Engineer: A phenylalanine sits on a helix in the site we are examining, on a BACK domain-containing protein from Strongyloidea. The binder is a nanobody, numbered sequentially along its chain.

The target sequence is: MKSKEYLKNLREDTFIRLISSTELLIIEGEMDVYNMIKMWIFLDEKPHAAALPEADFQRQMSETLASYPEGQLFVKHAGLFAALRLHHITTTIASLKTVENDHLIPKDVLNAVMVDQWKTTLANEENPSA

The starting nanobody is: QVQLAETGGGLVQPGGARTLSCAASESELIKNPMGWYRQAPGKPRELVAEIMYNVPLGYGDSLKGRFTISRDNAANTVNLQMNNLAPEDTALYYCNAQDYEGGTREDYWGQGTQVTVSS

Computed backbone of the complex, before any changes:
């Protein structure tokens, strides 16, 4: 896919700006943004991987990202994760399972988002006119 | 409107401790990087600590080990625990939140709370 070559050459500050704006990037949902962040971080570490066959790319990406302590890449690339709308990801079981299995976002962060989502649900039920 | 309110400032003796608290008005601000900054007389404003969700992002160079940032999700606050305070820590301390929605970064600031370290 041509997106790997695009991501490989994209500066982090430009990428943050793109994913923060709905006008500059065509996406189908917030999981697309999450997956682009994963690919960008991997290609930032191993830019020549953009030329790999898809199966090798996916395998090496998983191995490379998993090789870091939980939270290290999250902190290193905090701007990317700040722009990610994590509350839109944790609303489906499929998305949540993917994010949990990747171990890229710390468990404490995921737990905090889920608690916040539950508080929002309760607030809406107690004040339905909103 | 979104508002940040700092509490916990005041006069403190050298070697003392103090906790600053920043209340965020809505849960959506928990999603964004938040932090503490300070400005001493005659000095530029400097970063003290930043946090995103429950993960500290970093501390100012000379503050590591004495100051701890944390988020209290039940109270909806971001707190700065300051230990072993010295006169050089005297400053106006500000809470900050960053918002990336709308494609541009926006910053929200509190009014600040004064911490004065003197005997």
């Amino acid at each position: 896919m041509k997106s790997k070559e695009y991501l490989k050459n994209l500066r982090e500050d430009t990428f943050i700006r793109l994913i923060s704006s709905t006008e500059l990037l065509i996406i189908e949902g917030e999981m697309d943004v999450y997956n682009m962040i994963k690919m960008w971080i991997f290609l930032d570490e191993k830019p020549h991987a953009a030329a790999l066959p898809e199966a090798d790319f996916q395998r090496q990406m998983s191995e490379t990202l998993a090789s870091y302590p939980e939270g290290q890449l999250f902190v290193k690339h905090a701007g990317l994760f700040a722009a990610l709308r994590l509350h839109h990801i944790t609303t489906t079981i499929a998305s949540l399972k993917t994010v949990e299995n990747d171990h890229l976002i710390p468990k404490d962060v995921l737990n905090a988002v889920m608690v916040d989502q539950w508080k929002t649900t309760l607030a809406n039920e107690e004040n339905p006119s909103a | 409107q979104v508002q940040l309110a700092e509490t916990g400032g005041g006069l403190v003796q050298p070697g003392g401790a103090r906790t600053l608290s920043c209340a965020a008005s809505e849960s959506e601000l928990i999603k964004n990087p938040m932090g503490w900054y300070r400005q001493a007389p005659g000095k530029p404003r400097e970063l003290v600590a930043e946090i995103m969700y429950n993960v500290p992002l970093g501390y100012g160079d000379s503050l590591k080990g004495r100051f701890t940032i944390s988020r209290d999700n039940a109270a909806n606050t971001v707190n700065l625990q300051m230990n072993n305070l010295a006169p050089e820590d005297t400053a106006l301390y500000y809470c900050n939140a960053q918002d990336y929605e709308g494609g541009t970064r926006e910053d929200y600031w509190g009014q600040g709370t004064q911490v004065t370290v003197s005997s």

Analyst: That residue is the target's Phe74. Every structure and binding effect discussed here is computed, not measured.

Engineer: The first round is T104G, in CDR3, where Thr104 has no lasting contact with the target. What is the consequence for binding?

Analyst: Predicted binding is enhanced, and this becomes the running best. Gly104 only grazes the target's Arg17 and Ser20, so contacts explain little. Glycine may let the loop settle more comfortably.

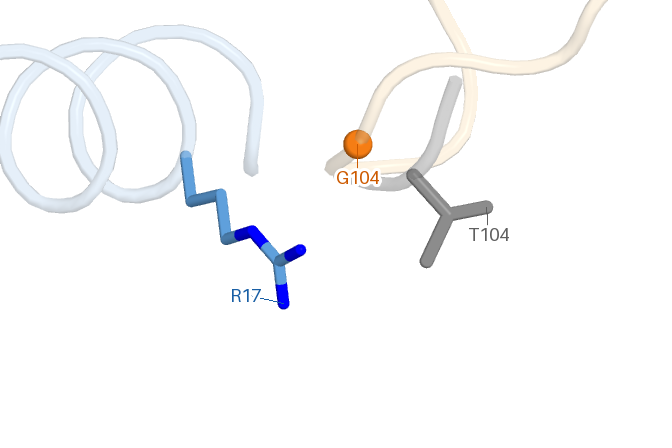
T104G near target Arg17, with the old side chain gray, the new residue orange and the target's residues blue. In every panel, a dashed line is a polar contact in that particular model; the text goes by what most predictions agree on, which may be fewer bonds.

Engineer: Tyr100 in CDR3 rests against the target's Ile16 and Ala82. Does Y100N bring stronger binding than the running best?

Analyst: No, predicted binding weakens sharply, and the mutation is dropped. The nanobody can no longer be placed reliably. A small, polar asparagine probably cannot cover the nonpolar patch beneath the ring.

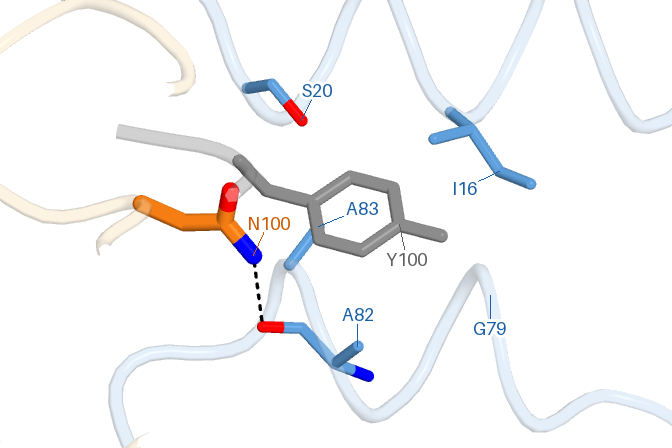
Y100N with target Ile16, Ser20, Gly79, Ala82 and Ala83.

Engineer: Glu101 in CDR3 just brushes the target's Ser20. Does E101N retain, exceed or fall short of the running best's binding?

Analyst: It is predicted to retain it, so Glu101 stays. Asn101 brushes the same serine, suggesting that the negative charge contributes little.

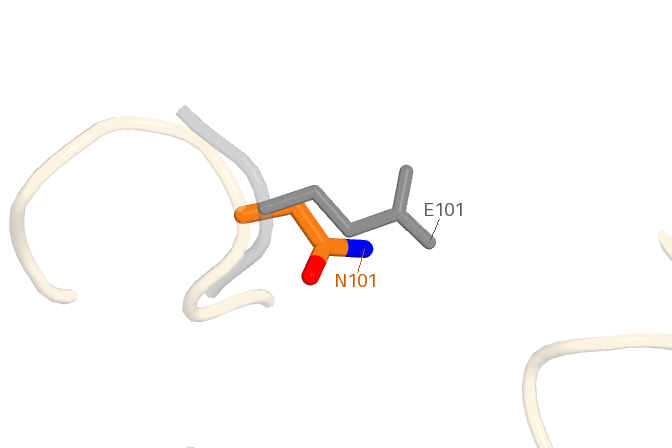
E101N, with no target residue close enough to draw.

Engineer: Asn54 in CDR2 lies against the target's Asp108. Does N54R improve complementarity?

Analyst: No, modelled binding is far worse, and Asn54 stays. Arg54 forms a salt bridge with target Asp116, but binder Val55 loses its contact with target Phe74. Accommodating the long arginine may pull the loop off that ring.

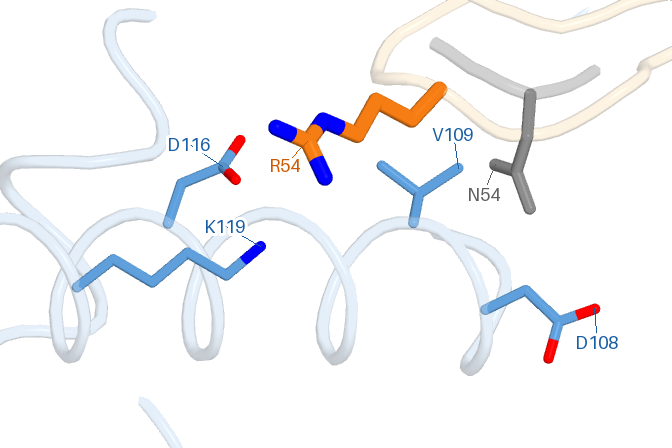
N54R with target Asp108, Val109, Asp116 and Lys119.

Engineer: Val55 in CDR2 leans on target Phe74. Is the V55L version a better binder than the running best?

Analyst: No, they are predicted to be on par, and it is not kept. Leu55 touches target Phe74 and Val109, and binder Asn54 gains a hydrogen bond to the backbone of target Asp108. However, binder Met52 loses target Ala78, so the changes may cancel.

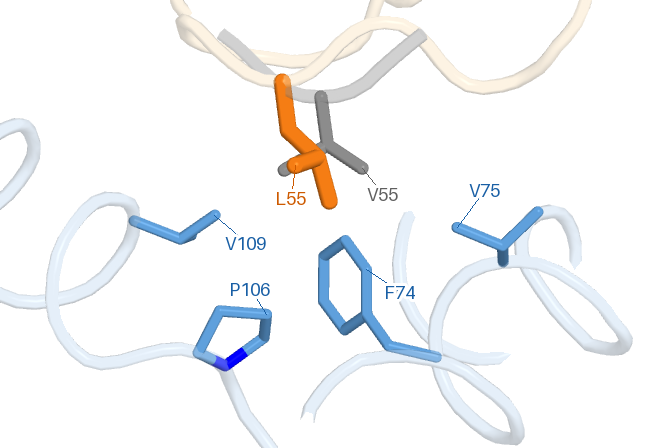
V55L with target Phe74, Val75, Pro106 and Val109.

Engineer: This round pairs L57W with G103I. Leu57 in CDR2 sits against target Val75 and Ala78, while Gly103 in CDR3 skims target Arg17, Ser20 and Ser21. What happens to binding?

Analyst: Computed binding is greatly reduced, and both are discarded. No dependable bound arrangement emerges. Tryptophan could crowd the helix, or isoleucine could distort CDR3, but their effects cannot be separated.

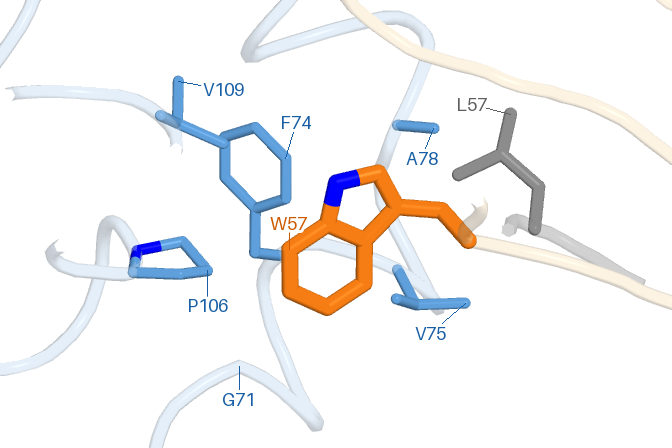
L57W with nearby target residues, including Phe74, Val75 and Ala78.

Engineer: Ile30 in CDR1 makes glancing contact with target Ala112. Does I30A strengthen binding?

Analyst: No, predicted binding about matches the running best, which keeps Ile30. Ala30 has no persistent contact, so that light touch seems to be worth little in this design.

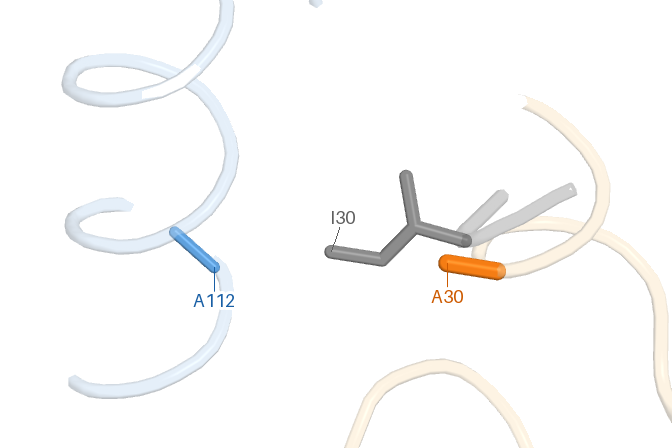
I30A with target Ala112.

Engineer: Met52 in CDR2 nestles among target Phe74, Ala78, Phe81 and Ala82. Does M52I match, exceed or fall short of the running best?

Analyst: It falls far short in predicted binding, so Met52 stays. The complex has no trustworthy geometry. In this background, isoleucine's branch near the backbone may fit poorly where flexible methionine can adapt.

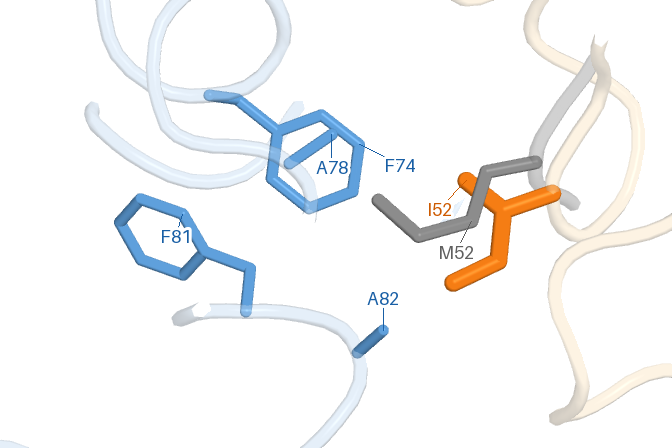
M52I with target Phe74, Ala78, Phe81 and Ala82.

Engineer: Binder Gly104 grazes target Arg17 and Ser20. Does G104Y improve the fit?

Analyst: No, modelled binding worsens, and Gly104 remains. Tyr104 finds no stable partner. Glycine outperforms both threonine and tyrosine here, which suggests that this position benefits from backbone freedom.

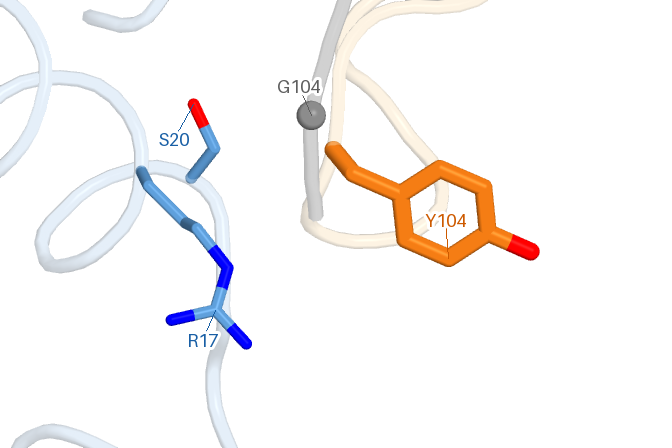
G104Y with target Arg17 and Ser20.

Engineer: Binder Val55 still rests on target Phe74. Does V55Y make a better binder?

Analyst: Yes, it is predicted to be better, and it becomes the running best. Tyr55 spreads across target Gly71, Phe74, Val75, Pro106 and Val109. Binder Asn54 gains a hydrogen bond to the backbone of target Asp108, and binder Leu57 reaches Phe74. The broad ring probably fills a space that valine and leucine leave partly open.

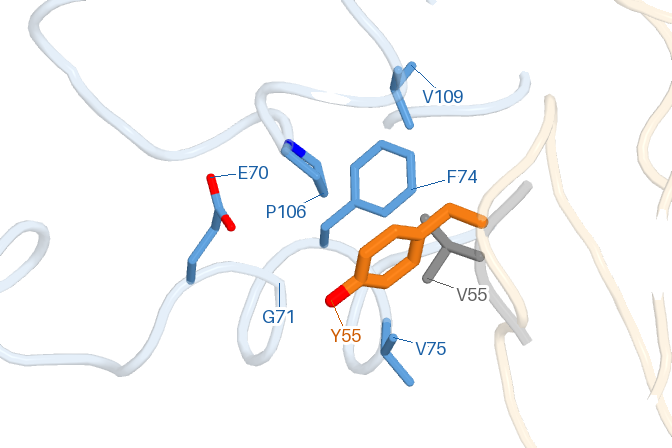
V55Y with nearby target residues, including Phe74, Val75, Pro106 and Val109.

Engineer: K31L and P33I come together in CDR1. In the running best, Lys31 has no consistent contact and Pro33 lies on target Ala82. What is the effect?

Analyst: Predicted binding is enhanced, and both carry forward. Leu31 lightly touches target Ala82, His87 and Val113, while Ile33 covers Ala78 and Ala82. Binder Glu26 gains a salt bridge to target Lys119, Ser27 a hydrogen bond to target Asp116, and Ile30 contact with target Val113. Meanwhile, binder Met52 loses target Ala78, and binder Tyr53 loses target Leu86 and Val113. CDR1 seems to seat more closely, though neither mutation can be credited alone.

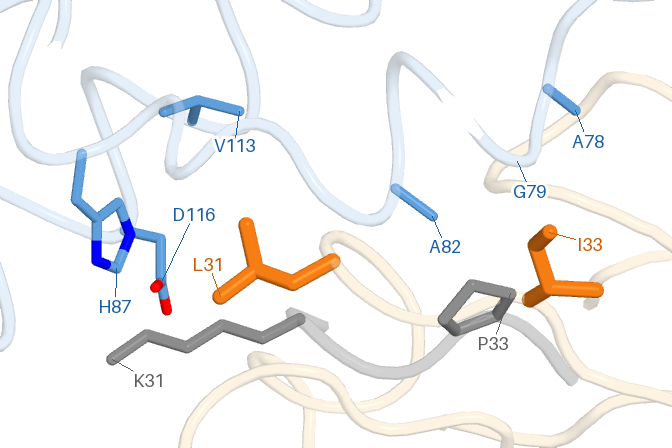
K31L and P33I with nearby target residues, including Ala78, Ala82, His87 and Val113.

Engineer: Binder Tyr55 now contacts target Phe74, Val75, Pro106, Asp108 and Val109, and hydrogen bonds to Asp108. Does reverting it, Y55V, bring stronger binding?

Analyst: No, computed binding weakens greatly, so Tyr55 stays. Val55 keeps only Phe74 and Pro106. Binder Tyr53 picks up target Phe74, Leu86 and Val113, but the contacts just gained by binder Glu26, Ser27 and Ile30 disappear. Tyr55 may therefore help position CDR1 as well.

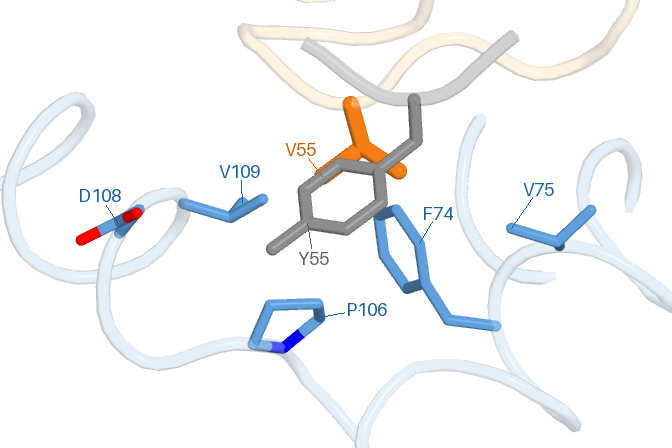
Y55V with target Phe74, Val75, Pro106, Asp108 and Val109.

Engineer: Gly58 in CDR2 has no regular contact with the target. Where does G58K stand against the running best?

Analyst: It retains about the same predicted binding and is not adopted. Lys58 finds no steady partner either, and probably faces solvent.

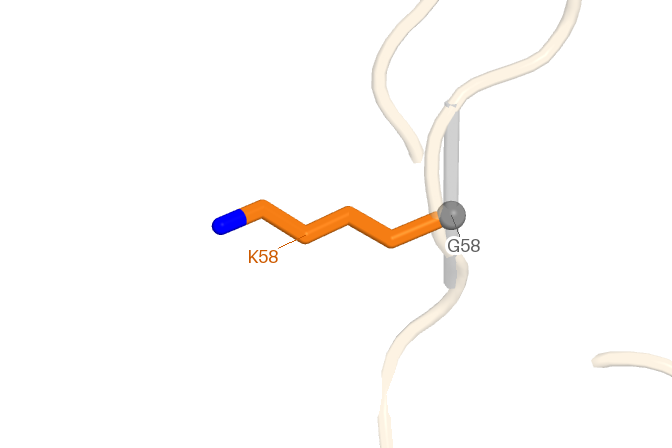
G58K, with no target residue near enough to show.

Engineer: Now M52I comes with E101R. Binder Met52 touches target Phe74 and Ala82, and binder Glu101 skims target Arg85. Does the pair improve complementarity?

Analyst: No, modelled binding is essentially unchanged, and neither is kept. Ile52 contacts target Phe74 and Ala78. Arg101 hydrogen bonds to the backbone of target Ala82, lies against Ala83 and Arg85, and makes a backbone hydrogen bond to Arg85. Binder Asn54 gains a hydrogen bond to target Asp108, and the backbones of binder Tyr100 and Gly103 bond to target Ser20. These gains may offset a cost of isoleucine, or the mutations adopted since its earlier test may make it tolerable.

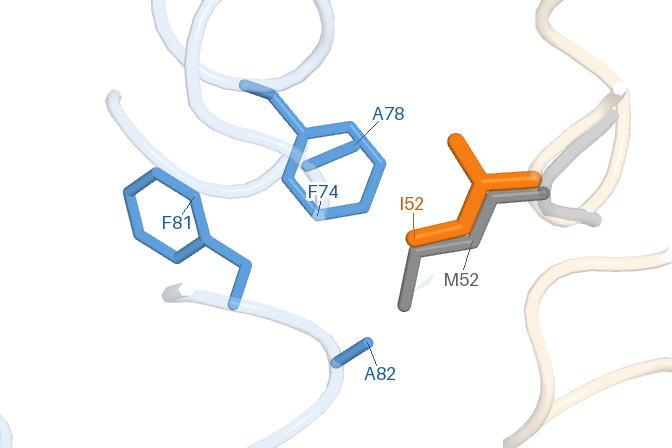
M52I with target Phe74, Ala78, Phe81 and Ala82.

Engineer: Ile33 in CDR1 covers target Ala78 and Ala82. Is the I33M version a better binder?

Analyst: No, it is predicted to be poorer, and Ile33 stays. Met33 touches the same alanines, but binder Glu26 loses its salt bridge to target Lys119, and binder Ile30 loses target Ala112 and Val113. Isoleucine's compact, branched shape may hold CDR1 in place better.

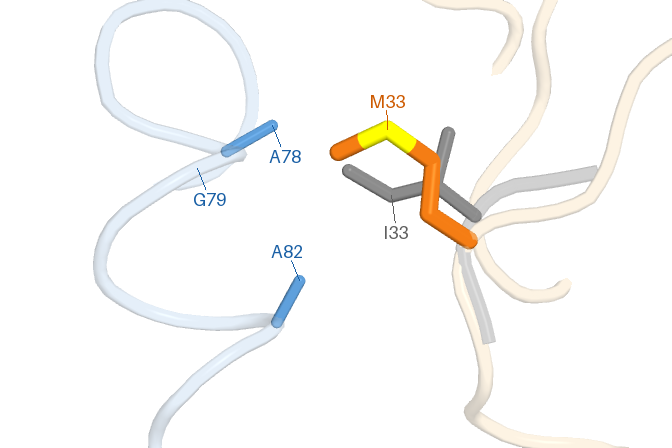
I33M with target Ala78, Gly79 and Ala82.

Engineer: Which design is best overall?

Analyst: The one carrying K31L, P33I, V55Y and T104G. It is predicted to bind far better than the start, and its interface is modelled with confidence.

Its sequence is: QVQLAETGGGLVQPGGARTLSCAASESELILNIMGWYRQAPGKPRELVAEIMYNYPLGYGDSLKGRFTISRDNAANTVNLQMNNLAPEDTALYYCNAQDYEGGGREDYWGQGTQVTVSS

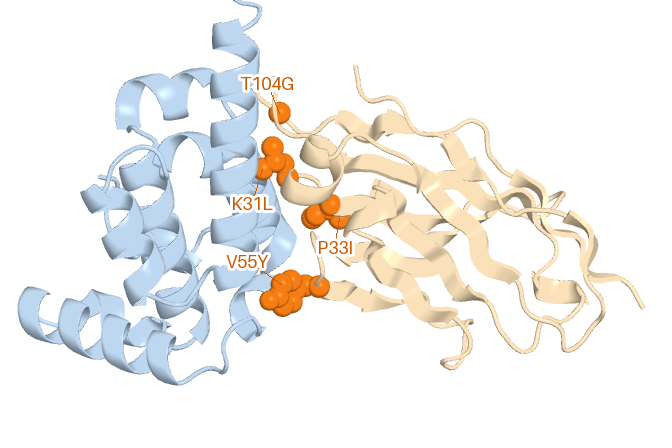
The whole final complex, with the target pale blue, the binder pale orange and the side chains that differ from the start as orange spheres.

Engineer: What does this target want from a binder?

Analyst: The predictions favor two aromatic anchors. Binder Tyr55 covers the patch around target Phe74 and hydrogen bonds to Asp108, while binder Tyr100 covers target Ile16, Ala82 and Ala83. Nonpolar binder residues Ile33, Met52 and Leu57 line the target surface from Phe74 to Ala82, and binder Ile30 and Tyr53 meet the helix around target Ala112. Binder Glu26 and Ser27 supply polar partners for target Lys119 and Asp116, and glycine is preferred at binder position 104.

On the binder, the predictions argue against shrinking either anchor, and against arginine at 54, methionine at 33, tyrosine at 104 and the L57W and G103I pair. Isoleucine at 52 is risky and depends on context. A new contact, even a salt bridge, has to be weighed against the packing lost elsewhere.